# Mutating a minibinder against the phosphohistidine phosphatase SixA

The target is SixA from an unclassified member of the Elusimicrobiota, possibly just one domain of the protein. Enzymes of this family remove phosphate from histidine side chains.

Target sequence: MHQNRQNARHGPDQGYDLVFLRHGHALSTGEAGVLRDCDRPLSERGAAQARKTAIRLKQAGFLPELIIASPFSRAATTADIAAEIFPGARRLGSAALSDGDAAGVLKLLAGAALRPGAGLLLVGHQPLLGFLAGRVMIREAFPLAPAGFVRINTNSDGFAPDPAATLTEFYTPAGNIF

The site is made of several loops and the helices beside them, with a mix of charged, polar and hydrophobic side chains. The binder is a helical miniprotein of 77 residues.

Starting binder: MEELVFLYDLSFDELPEAFMEFYLLLYGEDDDEDYEEQKERIKRSLGKLKRSFKSEEDFKKFLLRFIQALQRIRRQQ

Folding the sequences together gives this model.
């Protein structure tokens, strides 16, 4: 067995194409002159990384039908950048992503009624994103760097554990190397 | 190995701080100078995430495995 990709990725019966993307690098509250963590803006470096990451995903054939982002400024701006690269995607915000609320994210996805084979981009924070991706893959969490992502193919539209799920890519932007 | 054995003896209240220290060691220099803000945010997020586990033991195992994944990445650098 050699193939990680489904033979009908853009046709019926292919698995869901999930990307868990951590927001790009953000300025501290002090650097930005803001009072609240949720208002910390994406830095120029973080915006450039987010754009490169979205372009990488597009070049790899990723096509999200839905982008869901944490409402925190740095995540929302990362998602705005992704939406420039994927202008056909629907957009939602969810505080479950900013609150670390795994159950809330799962409930949101159950209600989204995604089409078979849908691409989905989640933009948020650690450790929740690493946990959710690890849950689907039935393994330890994925440690994501800023503007880093993990891309998974799964038959489960509810992020349930899936023994047949496959890891398409685990990406860390240059300069955020561990 | 001593650091991993150390983590097995931590209480639930200690794991968020230990996790934060390892996570920020690997990523924190690029995220900012607001170390205490990051710690409190992740502690709050971990508290919410704990609700998705059947037991505190399962949540501790998740945290240890996540720390191990971070350490493996660091050793490869």
């Amino acid at each position: 067995m050699h193939q990680n990709r489904q033979n009908a990725r853009h046709g019926p019966d292919q698995g869901y194409d999930l990307v868990f993307l951590r927001h790009g690098h953000a300025l501290s509250t002090g650097e930005a002159g803001v009072l609240r963590d949720c208002d910390r803006p994406l830095s120029e470096r973080g915006a450039a990384q987010a754009r490169k990451t979205a372009i990488r995903l597009k070049q790899a054939g990723f096509l999200p039908e839905l982008i869901i982002a944490s409402p925190f400024s740095r995540a929302a701006t990362t998602a705005d950048i992704a939406a420039e690269i994927f202008p056909g995607a629907r957009r939602l915000g969810s505080a479950a992503l900013s609150d670390g609320d795994a159950a809330g994210v799962l409930k949101l996805l159950a209600g989204a009624a995604l089409r078979p084979g849908a691409g989905l981009l989640l933009v948020g924070h650690q450790p929740l994103l690493g946990f959710l991706a690890g849950r689907v893959m039935i393994r330890e969490a994925f440690p994501l760097a800023p503007a880093g992502f993990v891309r998974i193919n799964t038959n489960s539209d509810g992020f349930a554990p899936d023994p047949a799920a496959t890891l398409t890519e685990f990406y860390t932007p240059a300069g955020n190397i561990f | 190995m001593e650091e991993l054995v150390f983590l097995y003896d931590l209480s639930f209240d200690e794991l968020p701080e230990a996790f934060m220290e390892f996570y920020l060691l690997l990523y924190g220099e690029d995220d900012d100078e607001d170390y205490e803000e990051q710690k409190e945010r992740i502690k709050r997020s971990l508290g919410k995430l704990k609700r998705s586990f059947k037991s505190e033991e399962d949540f501790k195992k998740f945290l240890l495995r996540f720390i191990q994944a971070l350490q493996r990445i660091r050793r490869q650098q």

All structures and effects here are computed by a model, not measured. Each variant is built on the best design so far, the incumbent, and compared with it. Mutations always refer to the binder.

## Tyr23Lys + Arg72Tyr + Gln77Tyr

Tyr23 hydrogen-bonds to the target's Gln126 and Leu144 backbone, Arg72 forms a salt bridge with target Glu140, and the terminal Gln77 rests on target Ile177 while bonding to the Phe178 backbone.

With these three mutations, predicted binding suffers. The model cannot place the variant reliably, so there are no new contacts to read. Three sets of polar interactions are disturbed at once, and any could be responsible.

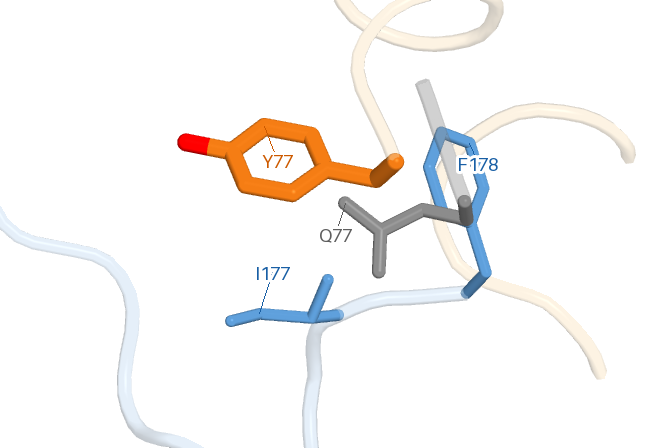
Gln77Tyr beside target Ile177 and Phe178, with the old side chain gray, the new one orange and target residues blue. The close-ups each come from a single predicted structure, whose polar contacts are dashed; the text goes by what most predictions agree on, which may be fewer bonds.

## Phe19Gln + Phe53Glu

Phe19, in helix 2, lies against target Pro127. Phe53, in the loop after helix 3, contacts target Phe131.

Per the model, binding moves downward from the incumbent, and the docking becomes uncertain. Both mutations put polar groups against nonpolar rings, which probably costs hydrophobic burial.

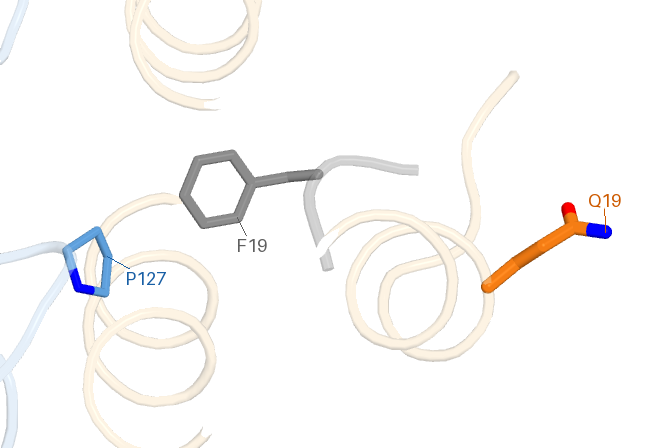
Phe19Gln near target Pro127, with the variant overlaid on the earlier design's pose.

## Asp34Glu + Leu49Met + Phe53Glu

Asp34 has no consistent partner, while Leu49 and Phe53 both lean on target Phe131.

The predicted consequence is weakened binding, with no dependable pose. Phe53Glu is a suspect, since it again offers a charge to an aromatic surface, but it is not tested alone and the flexible Met49 may contribute.

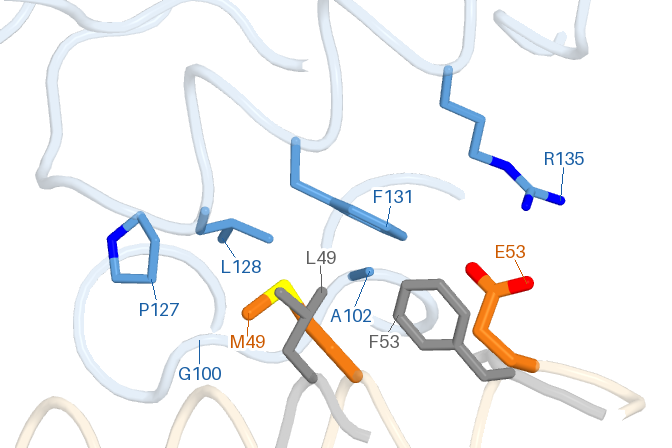
Leu49Met and Phe53Glu around target Pro127, Leu128, Phe131 and Arg135.

## Glu37Arg + Ile42Met + Leu49Gln

All three sit in helix 3. Glu37 hydrogen-bonds to target Thr29 but lies near the like-charged target Asp37. Ile42 touches target Pro127, and Leu49 touches target Phe131.

Against the incumbent, this variant likely loses on predicted binding, and its placement is unresolved. Arginine might have relieved the repulsion, but any such benefit seems outweighed, perhaps by the amide of Gln49 facing a hydrophobic patch.

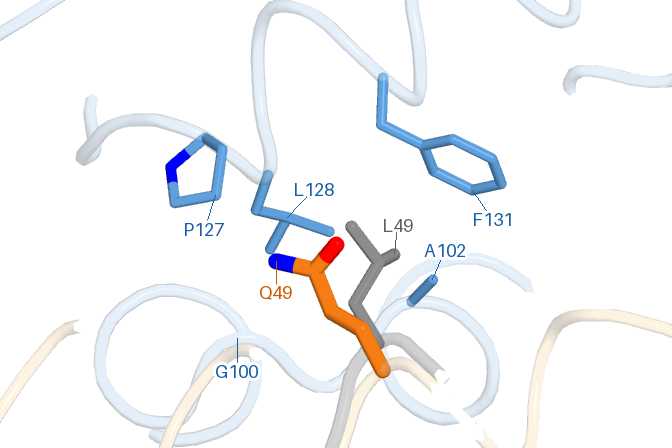
Leu49Gln near target Pro127, Leu128 and Phe131, superposed on the earlier design's pose.

## Arg41Glu + Lys48Ser

Arg41 forms a salt bridge with target Asp37, though the target's Arg40 and Arg74 are also close. Lys48 lies against target Asp99.

Once these mutations are made, the binder is expected to grip more loosely than the incumbent, and no convincing complex emerges. Glu41 could complement the arginines, but it would also repel target Asp37, and Ser48 may be too short to reach its partner.

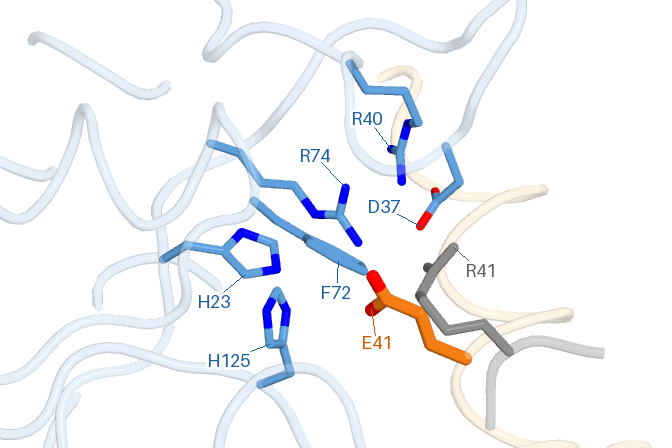
Arg41Glu among target Asp37, Arg40, Phe72, Arg74 and His125, overlaid on the earlier design's pose.

## Tyr27Trp + Phe66His + Ile73Met

Tyr27 covers target Leu144, Ala145 and Phe178 and bonds to the Pro143 backbone. In helix 4, Phe66 sits on target Pro127 and Ala141 through Pro143, and Ile73 meets target Pro143, Phe170 and Phe178.

Here, modelled binding suffers and the binder finds no settled position. Histidine is probably too polar for the place Phe66 occupies, although the bulkier Trp27 or the more flexible Met73 could also upset the fit.

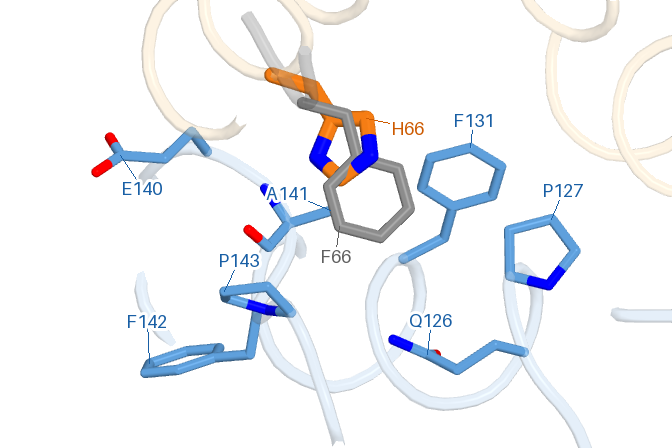
Phe66His beside target Pro127, Phe131, Ala141, Phe142 and Pro143.

## Leu46Gln + Leu49His

Leu46 only grazes target Pro127. One helical turn along, Leu49 contacts target Phe131.

The model has binding moving downward, again without a trustworthy pose. Two polar residues on this face of helix 3 plausibly weaken both the interface and the binder's own packing.

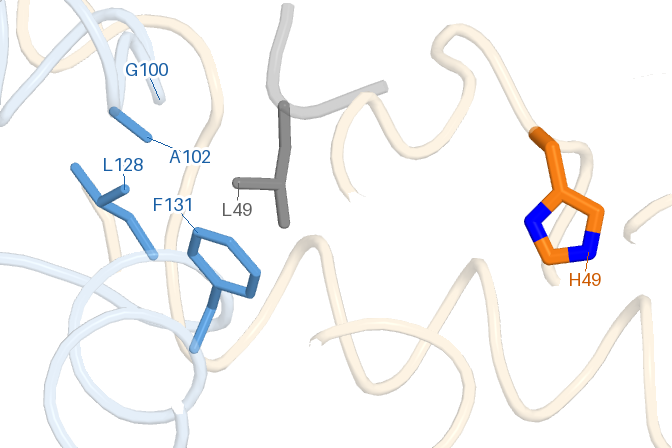
Leu49His near target Leu128 and Phe131, superposed on the earlier design's pose.

## Tyr23Glu + Asp31Glu + Lys48Asn

The incumbent is still the starting design. Tyr23 bonds to target Gln126 and the Leu144 backbone, Asp31 brushes target His25, and Lys48 lies against target Asp99.

The computed consequence is strengthened binding, and all three mutations are carried forward. Glu23 forms a salt bridge with target Arg22, Asn48 hydrogen-bonds to the target's Asp99 backbone, and Glu31 has no regular partner. Binder residues 33, 34 and 37 also gain contacts with target Gly30, Thr29 and Asp37, respectively, while Tyr27 loses its packing on target Leu144.

Charge pairing with Arg22 is an attractive explanation, and would fit the earlier result with Lys23, but neither variant isolates that position.

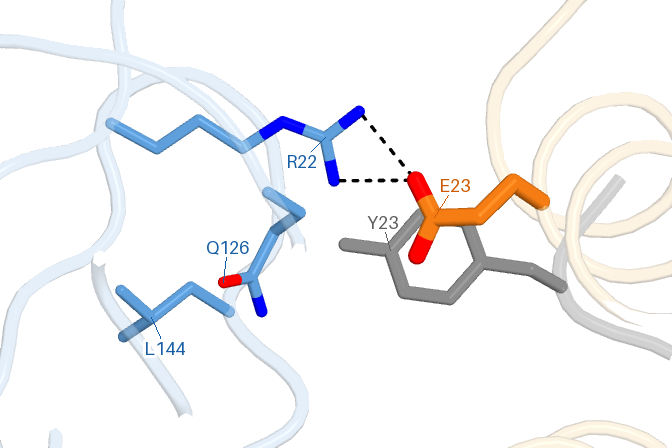
Tyr23Glu with target Arg22, Gln126 and Leu144.

## Asp32Asn + Leu49Ile + Ala69Val

Asp32 has no lasting target contact. In the new incumbent, Leu49 touches target Pro127 and Phe131, and Ala69 scarcely reaches target Pro143.

This variant likely wins on predicted binding and becomes the incumbent. Ile49 adds target Leu128 to its contacts, Val69 sits properly on target Pro143, and Asn32 skims target Ser28. Tyr27 gains bonds to the target's Leu144 and Ala145 backbone, and Arg41 trades its salt bridge for a bond to the target's Gln126 backbone. The two branched side chains probably fill the hydrophobic surface better, though the credit cannot be divided.

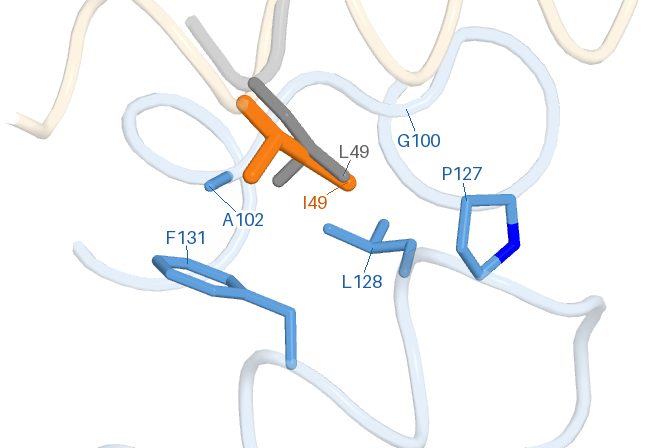
Leu49Ile against target Pro127, Leu128 and Phe131.

## Arg41Phe + Gln77Met

Arg41 now lies on target Phe72 and His125, near Arg74, and bonds to the Gln126 backbone. Gln77 has no stable contact in this incumbent.

With both mutations made, the binder is predicted to hold the target more loosely. Phe41 touches target Ser98 and His125 but cannot supply the hydrogen bond, and Met77 touches target Ile177. Tyr27 swaps its bond to target Ala145 for one to Arg22, and Phe66 loses target Phe142. The cost may lie in these wider shifts as much as at either mutated site.

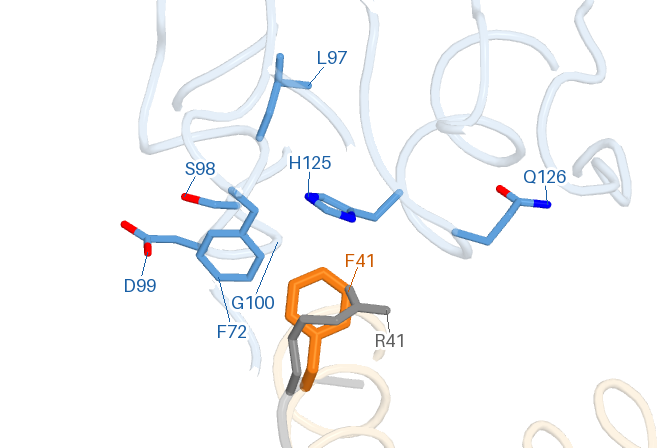
Arg41Phe near target Phe72, Ser98, His125 and Gln126.

## Glu33Gln + Arg41Phe + Arg65Lys

Glu33 hydrogen-bonds to target Ser28 and the Gly30 backbone. Arg41 has the contacts just described, and Arg65 rests on target Glu140.

For this trio, predicted binding is essentially unaffected, so the incumbent stays. Gln33 and Lys65 make only glancing contacts, and Tyr27 loses both bonds to the target backbone. Phe41 now contacts target Phe72 as well as Ser98 and His125. Aromatic packing and relief from target Arg74 may offset the losses. Phenylalanine at 41 is evidently tolerable in some combinations.

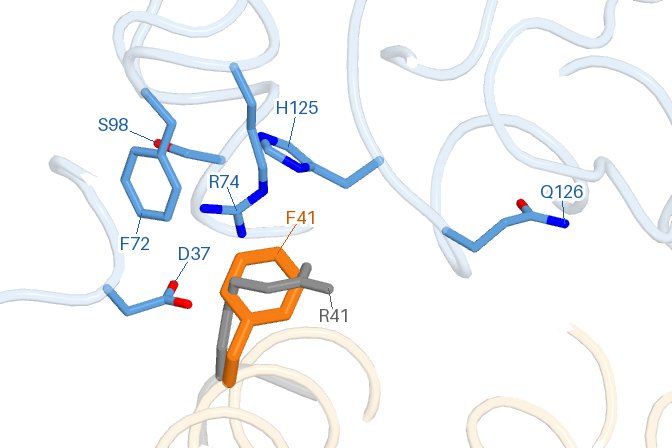
Arg41Phe among target Phe72, Arg74, Ser98 and His125.

## Leu26His + Ile49Val + Phe62Val

Leu26 covers target Ile177 and Phe178. Ile49 spans target Pro127, Leu128 and Phe131, while Phe62 meets target Phe131, Glu140 and Ala141.

By the model's account, binding moves downward. His26 only brushes the target's tail, Val49 loses target Pro127, and Val62 loses target Glu140. Hydrogen bonds are gained and lost elsewhere. Thinner packing at several places together is the likely cause.

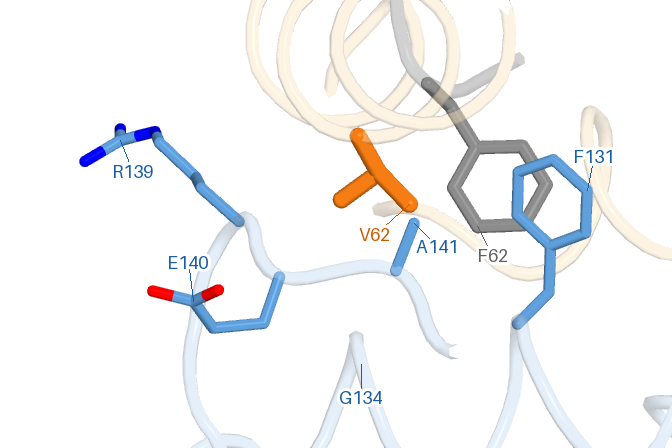
Phe62Val beside target Phe131, Glu140 and Ala141.

## Phe53Met + Phe62Pro + Phe66Met

Phe53 and Phe62 both contact target Phe131, and Phe62 also touches target Glu140 and Ala141. Phe66 bridges target Pro127 and Ala141 through Pro143.

The predicted consequence is preserved binding, and the incumbent is kept. Met53 reaches target Phe131 and Arg135. Pro62 touches target Glu140 and makes a backbone hydrogen bond with Ala141, while Met66 keeps target residues 141 to 143 but loses Pro127. Ser52 gains contacts with target Ala102 and Ala103, and Val69 slips off target Pro143. Hydrophobic character may matter more than aromaticity at 53 and 66.

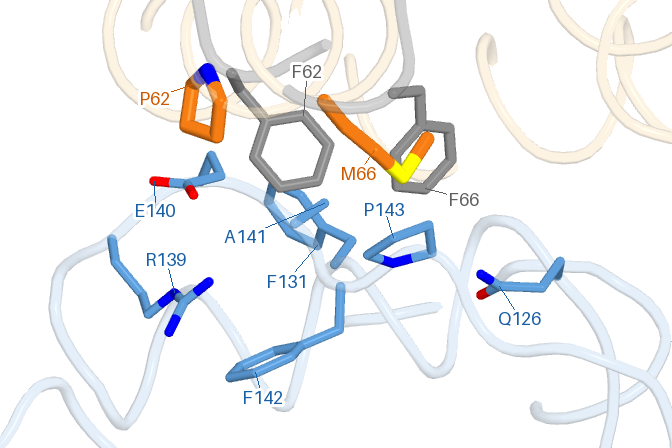
Phe66Met and Phe62Pro along target Phe131 and Glu140 through Pro143.

## Asp30Glu + Phe62Glu

Asp30 sits in a loop with no regular target partner. Phe62 still lies on target Phe131, Glu140 and Ala141.

Against the incumbent, this pair likely wins on modelled binding, and both mutations are kept. Glu30 has no steady partner either, and Glu62 only grazes target Phe131 and Glu140, so their own contacts do not explain the gain.

Elsewhere, Leu63 meets target Phe131, Ile49 reaches target Gly100, and Ser52 hydrogen-bonds to target Arg135, while Tyr27 loses its bonds to the target backbone. The binder may be reseating, though removing the ring is not enough by itself, judging from the Val62 and Pro62 variants.

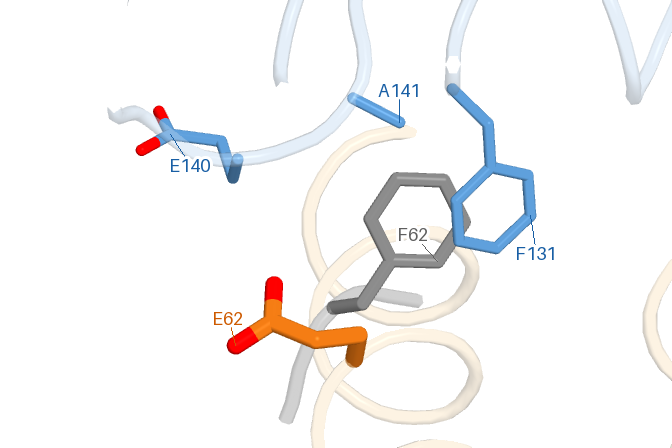
Phe62Glu near target Phe131, Glu140 and Ala141.

## Ser52Ala + Phe53Tyr + Gln77Met

Ser52 bonds to target Arg135, and Phe53 contacts target Phe131. Gln77 now rests on target Ile177 and Phe178 and bonds to the Ile177 backbone.

After these mutations, the binder is expected to grip less tightly than the incumbent. Ala52 loses its contact, Tyr53 hardly reaches target Phe131, and Met77 retains only packing on target Ile177. Despite some gains elsewhere, Ile49 loses target Gly100 and Phe66 loses target Pro127. Two missing hydrogen bonds and looser central packing plausibly account for the drop.

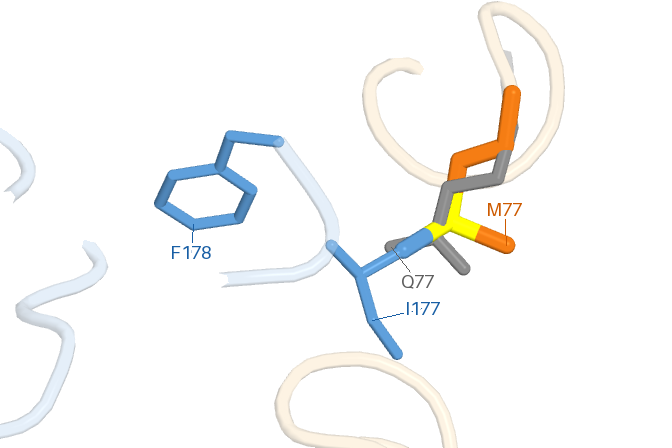
Gln77Met beside target Ile177 and Phe178.

## The best design overall

The best design carries Tyr23Glu + Asp30Glu + Asp31Glu + Asp32Asn + Lys48Asn + Leu49Ile + Phe62Glu + Ala69Val. It is predicted to bind far better than the start, and its interface is modelled with confidence.

Final binder: MEELVFLYDLSFDELPEAFMEFELLLYGEEENEDYEEQKERIKRSLGNIKRSFKSEEDFKKELLRFIQVLQRIRRQQ

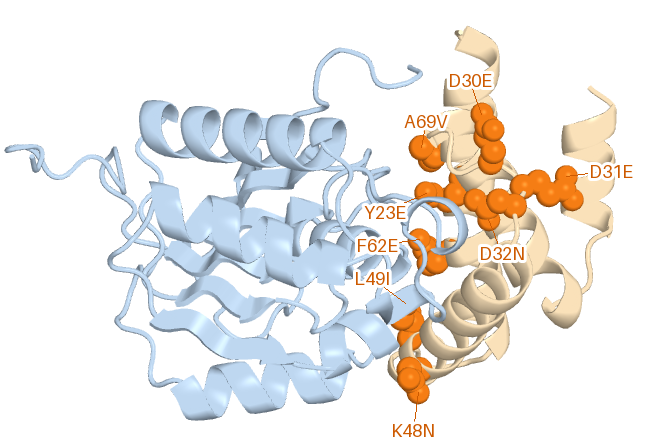
The final complex, with the target pale blue, the binder pale orange and side chains that differ from the start as orange spheres.

## What this target wants from a binder

The predictions favor hydrophobic coverage of target Pro127, Leu128, Phe131 and Pro143. Binder Phe19, Leu46, Ile49, Phe53, Leu63, Phe66, Val69 and Ile73 provide it, with Tyr27 covering target Leu144 through Pro146. Isoleucine is the best-supported choice at 49. Methionine appears tolerable at 53 and 66, and 62 need not be hydrophobic.

Around that patch, they favor matched polar partners. Binder Glu23 and Glu29 pair with target Arg22, Asp34 with target Arg40, Arg44 with target Asp99, and Arg65 with target Glu140. Hydrogen bonds come from binder Glu33, Glu37, Arg41, Asn48, Ser52 and Gln77, mostly to the target backbone.

They disfavor polar or charged side chains at binder positions 19, 46, 49, 53 and 66, lysine at 23, glutamate at 41, and replacing Gln77 with methionine or tyrosine. Every variant combines mutations, so these preferences are inferences from groups of changes.